Client: What surface does the binder cover on this glycine N-acyltransferase-like protein from Haliotis?

Target: MFLIPLRPIPEGFKMTGLKPEQAAVVNSLWKYNDDKHSEIYIQDIIGKLPSCCLYDADGAMVGFALNYHYGAVGMLHVLAEHRGKGYAKVIMSHLASLCLQQCDEVFVLPDEENVASIKLHEDIGFKQVPDSKRVALVVE

Starting binder, a 90-residue minibinder: MDEEFERLVERATRILEERGFRVRRIDISTPLVVPNKGDGRYKPQNPEEYLGRGPGARALVFIENYNTDEEELLEFLRTYDFREWRRRYQ

Predicted starting complex, target first:
């Protein structure tokens, strides 16, 4: 039994894990990509960690999300022509459920200004941890 | 509490700088969590879970006021081979 209510996959659509050869497409759509360096990382985590990719009835990619090596889920992306239809919640609820089979918790780290992302994750059951702070130190 | 957290961030930064790295700080607002068990506080299971991927295959060292063991983090930062991290993700 999953702790997150799964949002149903639309009729005719399919959800699978990403494949390592899809790393280039994922990288090209990732806001923080740095070309080949980030693509290699993405390929590695696709090969080792849970991911979700949603396909429509014709087999075309709709969107995806990945699990980072440090436990967060993210790189959530829905292609422009598919936005506004609730697919991000479908993808993320399924990915979070997969991650919870392996871990004591799952978390996201949205930028604080990204109100839409915060709301989206709260709607599917993520909760803010009160009084918590997190700093990232970028090592040259 | 906030003073203790800031002191830890400063100590982590100093260790990295003394090893010859440039360090830039990014503040992150409250993480969102779905707990499988317990009160929703996550504890790293291995030392590399302190790291995230940054631009140009750079490591991001995550420090949290509720999950970070200070001595474990600082020892990791003194000893971890960040050149191996960069080589792995080049």
């Amino acid at each position: 039994m999953f702790l997150i209510p799964l949002r149903p996959i639309p009729e005719g659509f399919k959800m699978t894990g990403l494949k390592p050869e899809q790393a280039a497409v994922v990288n090209s759509l990732w806001k923080y990509n740095d070309d080949k360096h980030s693509e290699i990382y993405i390929q590695d985590i696709i090969g080792k960690l849970p991911s979700c990719c949603l396909y429509d009835a014709d087999g075309a990619m709709v969107g995806f999300a990945l699990n980072y090596h440090y436990g967060a889920v993210g790189m959530l992306h829905v292609l422009a022509e598919h936005r506004g239809k609730g697919y991000a919640k479908v993808i993320m609820s399924h990915l979070a459920s997969l991650c919870l089979q392996q871990c004591d918790e799952v978390f996201v780290l949205p930028d604080e200004e990204n109100v839409a992302s915060i709301k989206l994750h709260e709607d599917i059951g993520f909760k803010q941890v009160p009084d918590s702070k997190r700093v990232a130190l970028v090592v040259e | 509490m906030d003073e203790e957290f800031e002191r830890l961030v400063e100590r982590a930064t100093r260790i990295l700088e003394e090893r010859g790295f440039r360090v830039r700080r990014i503040d992150i607002s409250t993480p969102l969590v779905v707990p499988n068990k317990g009160d929703g506080r996550y504890k790293p299971q291995n030392p590399e879970e302190y790291l995230g991927r940054g631009p140009g295959a750079r490591a991001l060292v995550f420090i949290e006021n509720y999950n970070t063991d200070e001595e474990e983090l600082l020892e990791f930062l003194r000893t971890y081979d960040f050149r191996e991290w960069r080589r792995r993700y080049q």

Consultant: It covers the target's strands around V106 and V135, the loop around F126, and the helix carrying Y41. All structures and binding effects here are model predictions, and experiments might show otherwise.

Client: Each candidate mutates the binder in the reference, the best design so far, and the partners I name are the target's. V34 pairs backbones with V106 and packs against it, I4 and F126. Briefly, what is the expected effect of V34S?

Consultant: No real change in predicted binding. Serine keeps those contacts, reaches L100 and adds a hydrogen bond to the V106 backbone, perhaps offsetting lost hydrophobic surface. Valine stays.

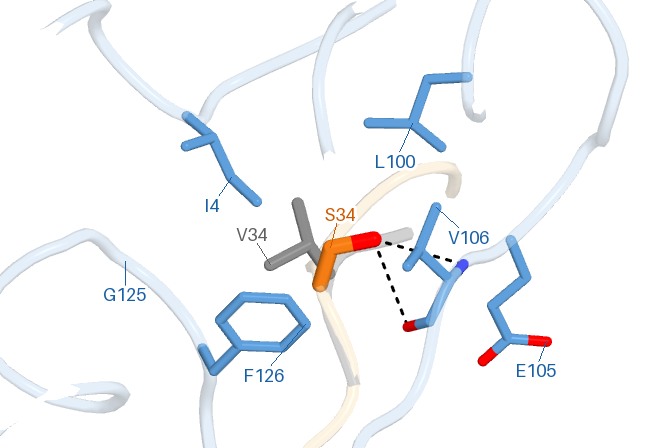
V34S near target I4, V106 and F126, with the old side chain gray, the new one orange and target residues blue. Each close-up shows one of several predicted models, with close polar atoms joined by dashes; the discussion ignores those that don't recur across predictions.

Client: I63 pairs backbones with V135 and rests on L137. Does I63M retain less affinity than the reference?

Consultant: No, its predicted affinity is about the same. Methionine preserves both interactions, so either hydrophobic shape seems to serve. Isoleucine stays.

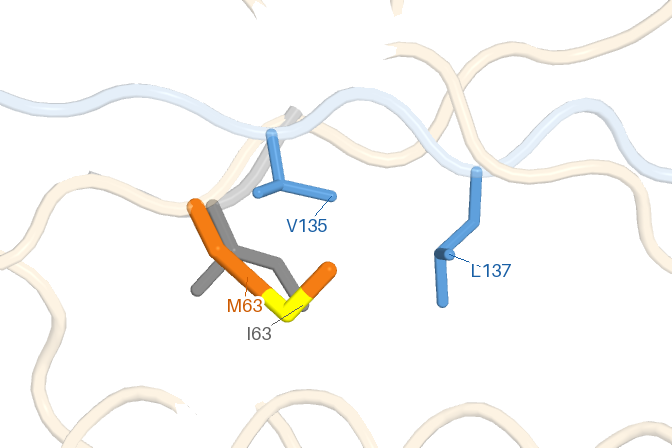
I63M beside target V135 and L137.

Client: P31, in a loop, makes a backbone hydrogen bond with V129. Tell me what P31L does to affinity.

Consultant: It lowers predicted affinity, and the candidate is dropped. No reliable binding arrangement emerges, so its contacts are unknown. Proline's rigid ring may help shape the loop leading into the binder's second strand.

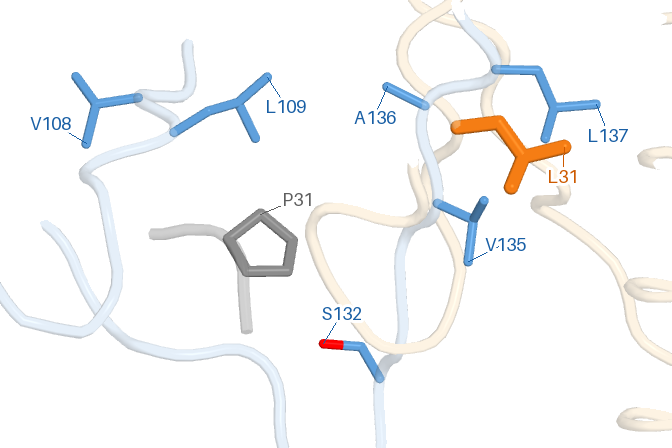
P31L laid onto the earlier design's pose, near target V108, L109 and S132.

Client: V61 pairs backbones with L137. True or false: V61Y would outperform the reference.

Consultant: False, they are predicted to tie. The pairing survives and the ring finds no new partner, suggesting that the main chain does the work here. Valine stays.

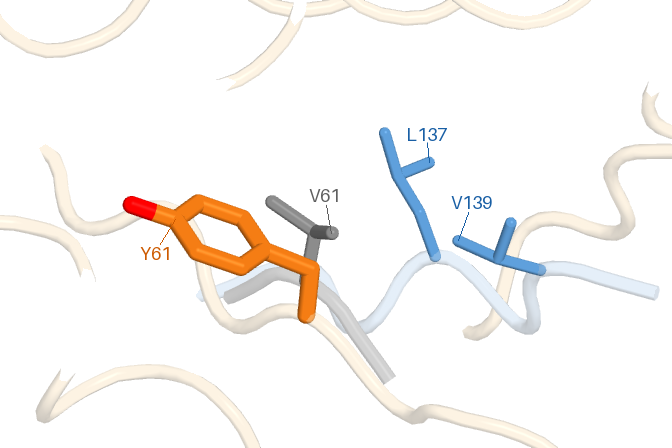
V61Y beside target L137 and V139.

Client: F21 lies against V139. Is F21L an improvement or a regression?

Consultant: Neither, it is predicted to bind on par. Leucine also covers V139, so this contact apparently needs no aromatic ring. The reference stands.

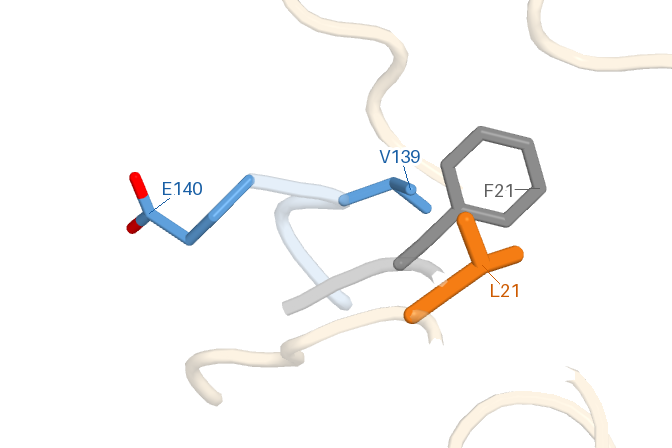
F21L beside target V139 and E140.

Client: F62 touches Y70, R134 and A136. If F62I were built, would it beat the reference?

Consultant: Probably not, they are predicted to be even. The smaller isoleucine loses Y70 but keeps the others, so that reach seems dispensable. Phenylalanine stays.

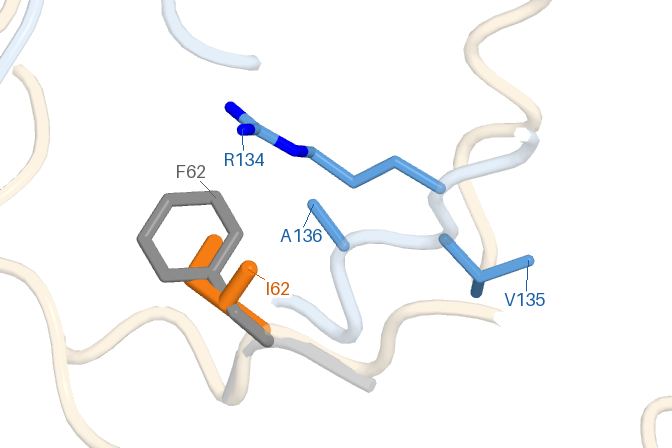
F62I near target R134 and A136, with the old binder laid onto the new pose.

Client: V33, in the second strand, packs against E105, F107 and V129 and pairs backbones with K127. What effect should I expect from V33L?

Consultant: A large gain in predicted binding, making this the reference. L33 pairs with V108 and settles among P110, I118, F126, K127 and Q128, roughly where binder L32 sits in the starting design. L32 moves onto F107, and binder V34 takes over the K127 pairing. The strand evidently slips by one residue. Since the pocket holds a leucine either way, the gain probably comes from realigning the whole segment.

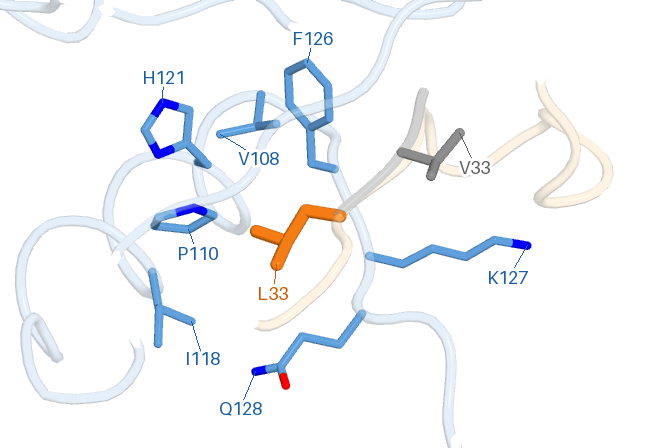
V33L among target V108, P110, I118 and F126.

Client: R53 forms a salt bridge with D34 and touches S38 and Y41. Does R53Y retain less affinity than the reference?

Consultant: No, it is predicted to hold more, and becomes the reference. Tyrosine packs against target W30, D34, H37, S38 and Y41, hydrogen bonding to D34 and the backbone of H37 and S38. A rigid ring with a polar tip likely suits this partly aromatic, partly polar patch well enough to outweigh the lost charge pair.

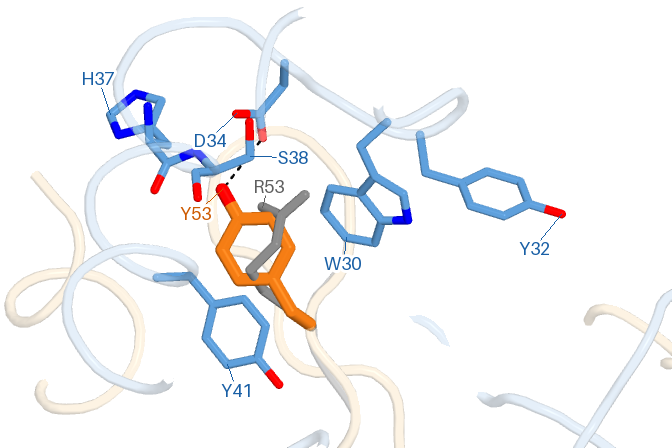
R53Y among target W30, D34, H37, S38 and Y41.

Client: T13, in the first helix, only grazes L137. Tell me what T13G does to affinity.

Consultant: It leaves predicted affinity about unchanged. Glycine is just as marginal to the interface, so there is probably little to lose, although it generally makes helices less stable. Threonine stays.

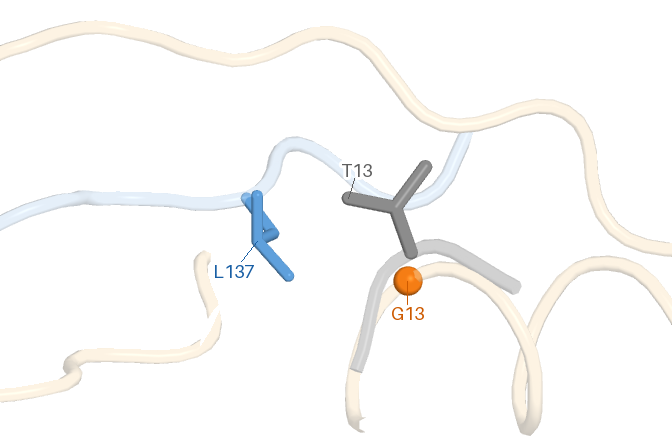
T13G near target L137.

Client: V34 now pairs backbones with K127 and packs against it and V129. True or false: V34I would outperform the reference.

Consultant: False, the prediction is a tie. Isoleucine has the same partners and, like valine, is a branched residue suited to strands, so its extra carbon seems to add little. Valine stays.

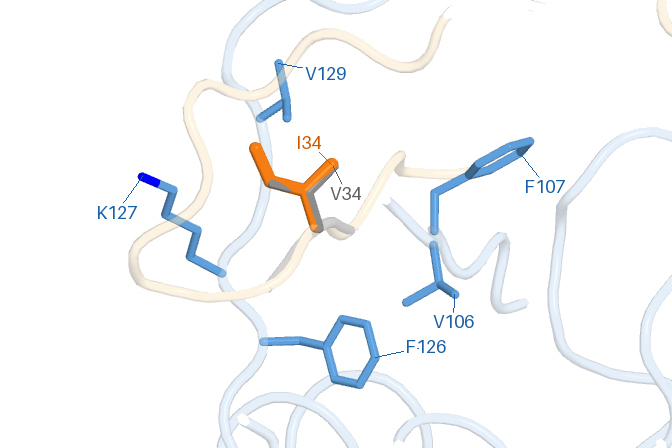
V34I beside target K127 and V129.

Client: R22 rests against E140, and their backbones are hydrogen bonded. Is R22K an improvement or a regression?

Consultant: Neither, predicted binding is level. Lysine keeps the contacts and the positive charge, which plausibly makes them interchangeable. Arginine stays.

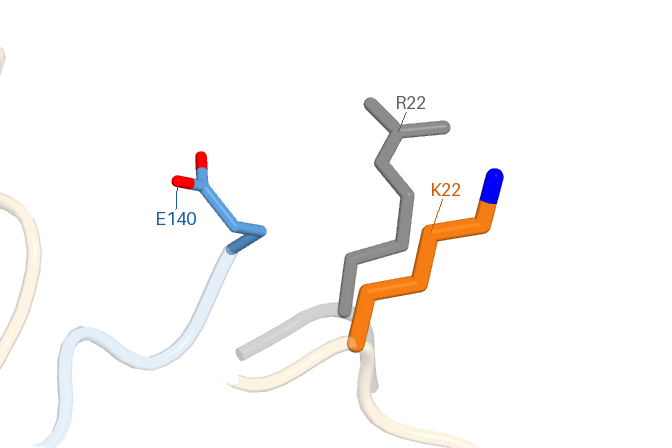
R22K beside target E140.

Client: P35, in the second strand, touches V106 and F126. If P35L were built, would it beat the reference?

Consultant: Most likely yes, by the prediction, and it becomes the reference. L35 pairs backbones with V106 and extends its packing to I4, L100 and G125, while binder V34 and N36 gain contact with target E105. Leucine has the backbone NH that proline lacks, so it probably helps both by continuing the strand pairing and by filling a hydrophobic hollow.

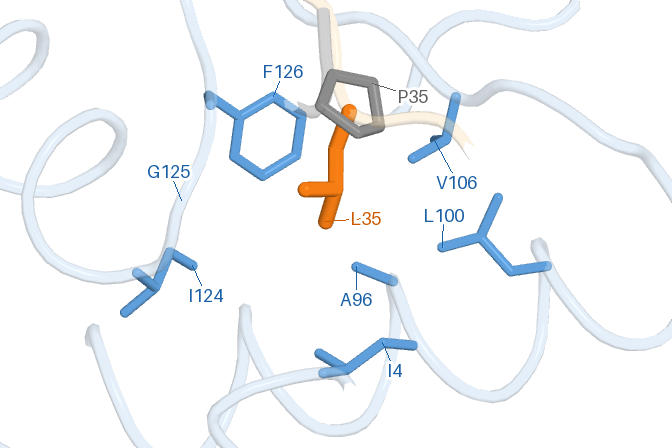
P35L among target I4, L100, V106 and F126.

Client: T30, in the loop before that strand, hydrogen bonds to R134. Briefly, what is the expected effect of T30N?

Consultant: It is expected to enhance binding, and becomes the reference. Asparagine leaves R134 to lie against L109 and P110, hydrogen bonding to their backbone and to D111. Binder P31 also gains contact with P110. The amide reaches farther than threonine's hydroxyl and likely fastens the two loops together.

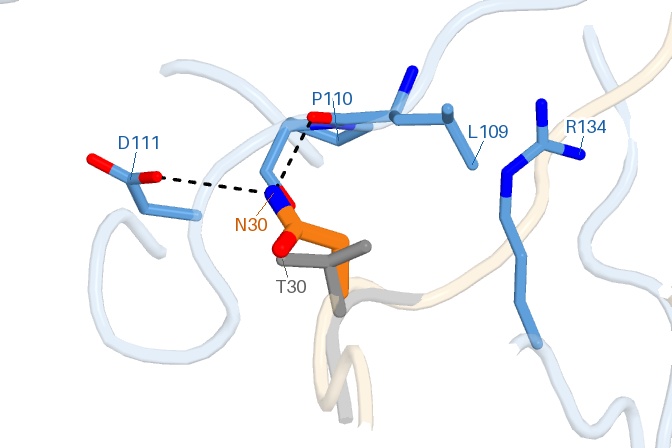
T30N near target L109, P110, D111 and R134.

Client: F21 still lies against V139. In this background, does F21L retain less affinity than the reference?

Consultant: No, predicted affinity again holds about steady. Leucine keeps the V139 contact, so the changes elsewhere appear to leave this site tolerant. Phenylalanine stays.

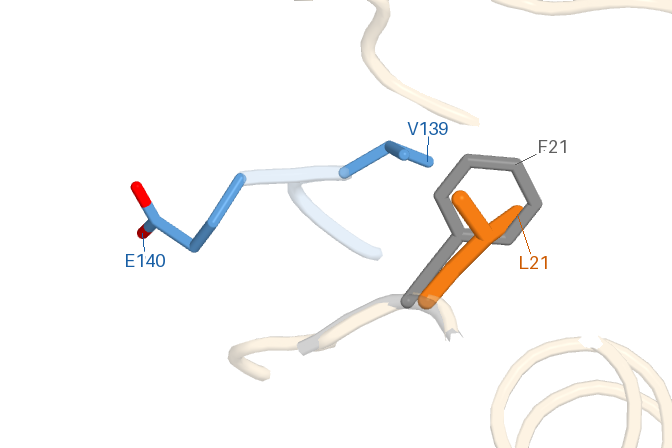
F21L in the updated binder, beside target V139 and E140.

Client: L33 pairs backbones with V108 and packs against it, P110, I118, F126, K127 and Q128. Tell me what L33F does to affinity.

Consultant: Predicted affinity hardly moves. The ring keeps the pairing and most partners, trading packing on V108 for E122. The pocket seems to accept either large hydrophobic residue without rewarding extra bulk. Leucine stays.

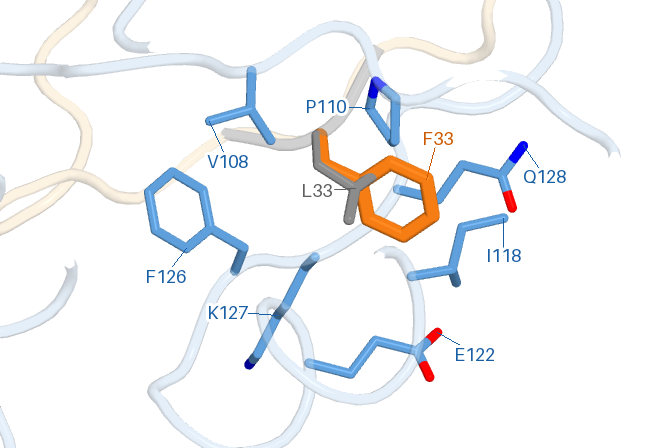
L33F among target P110, I118, E122 and F126.

Client: Y42 touches Y70, G71, C103, E105 and F107, and its backbone hydrogen bonds to E105. True or false: Y42R would outperform the reference.

Consultant: False, they are predicted to tie. Arginine keeps G71, C103 and the bond to E105. It gives up the other packing but hydrogen bonds to the Y70 backbone, which may compensate. Tyrosine stays.

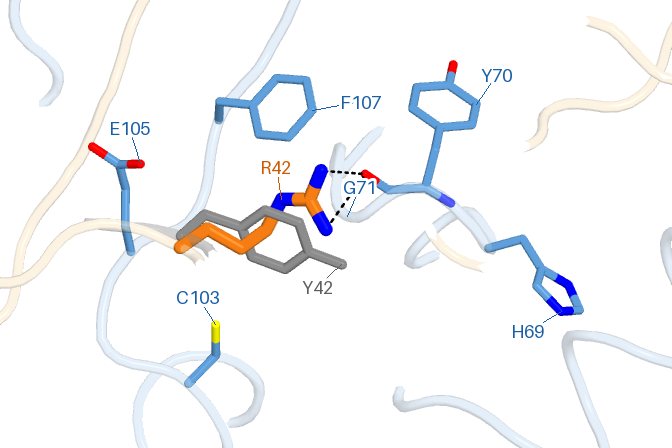
Y42R near target Y70, G71, C103 and E105.

Client: Which design is best overall?

Consultant: The one carrying V33L, R53Y, P35L and T30N. It is predicted to bind far better than the start, and its modelled interface is a confident one.

Final binder: MDEEFERLVERATRILEERGFRVRRIDISNPLLVLNKGDGRYKPQNPEEYLGYGPGARALVFIENYNTDEEELLEFLRTYDFREWRRRYQ

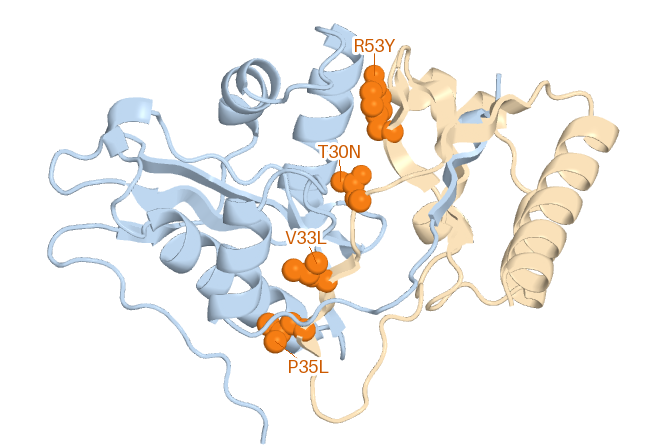
The final complex, with the target pale blue, the binder pale orange and side chains that differ from the start as orange spheres.

Client: What does this target want from a binder?

Consultant: The predictions favor backbone pairing at two sites. Binder residues 22 to 28 and 59 to 65 flank the target's stretch from K133 to E140, where the substitutions tried make little difference. Binder residues 32 to 37 run between the target's V106 strand and K127 loop, where side chains appear to set the alignment.

There, the predictions favor leucine or phenylalanine at binder position 33 for the I118 pocket, valine or isoleucine at 34, and leucine at 35 for the hollow by target I4 and L100. They also favor asparagine at binder position 30, facing the target's P110 loop, and tyrosine at 53, between target W30 and Y41.

They argue against valine at 33, proline at 35 where the strand needs an NH, and leucine in place of binder P31, though that mutation is assessed only in the starting alignment.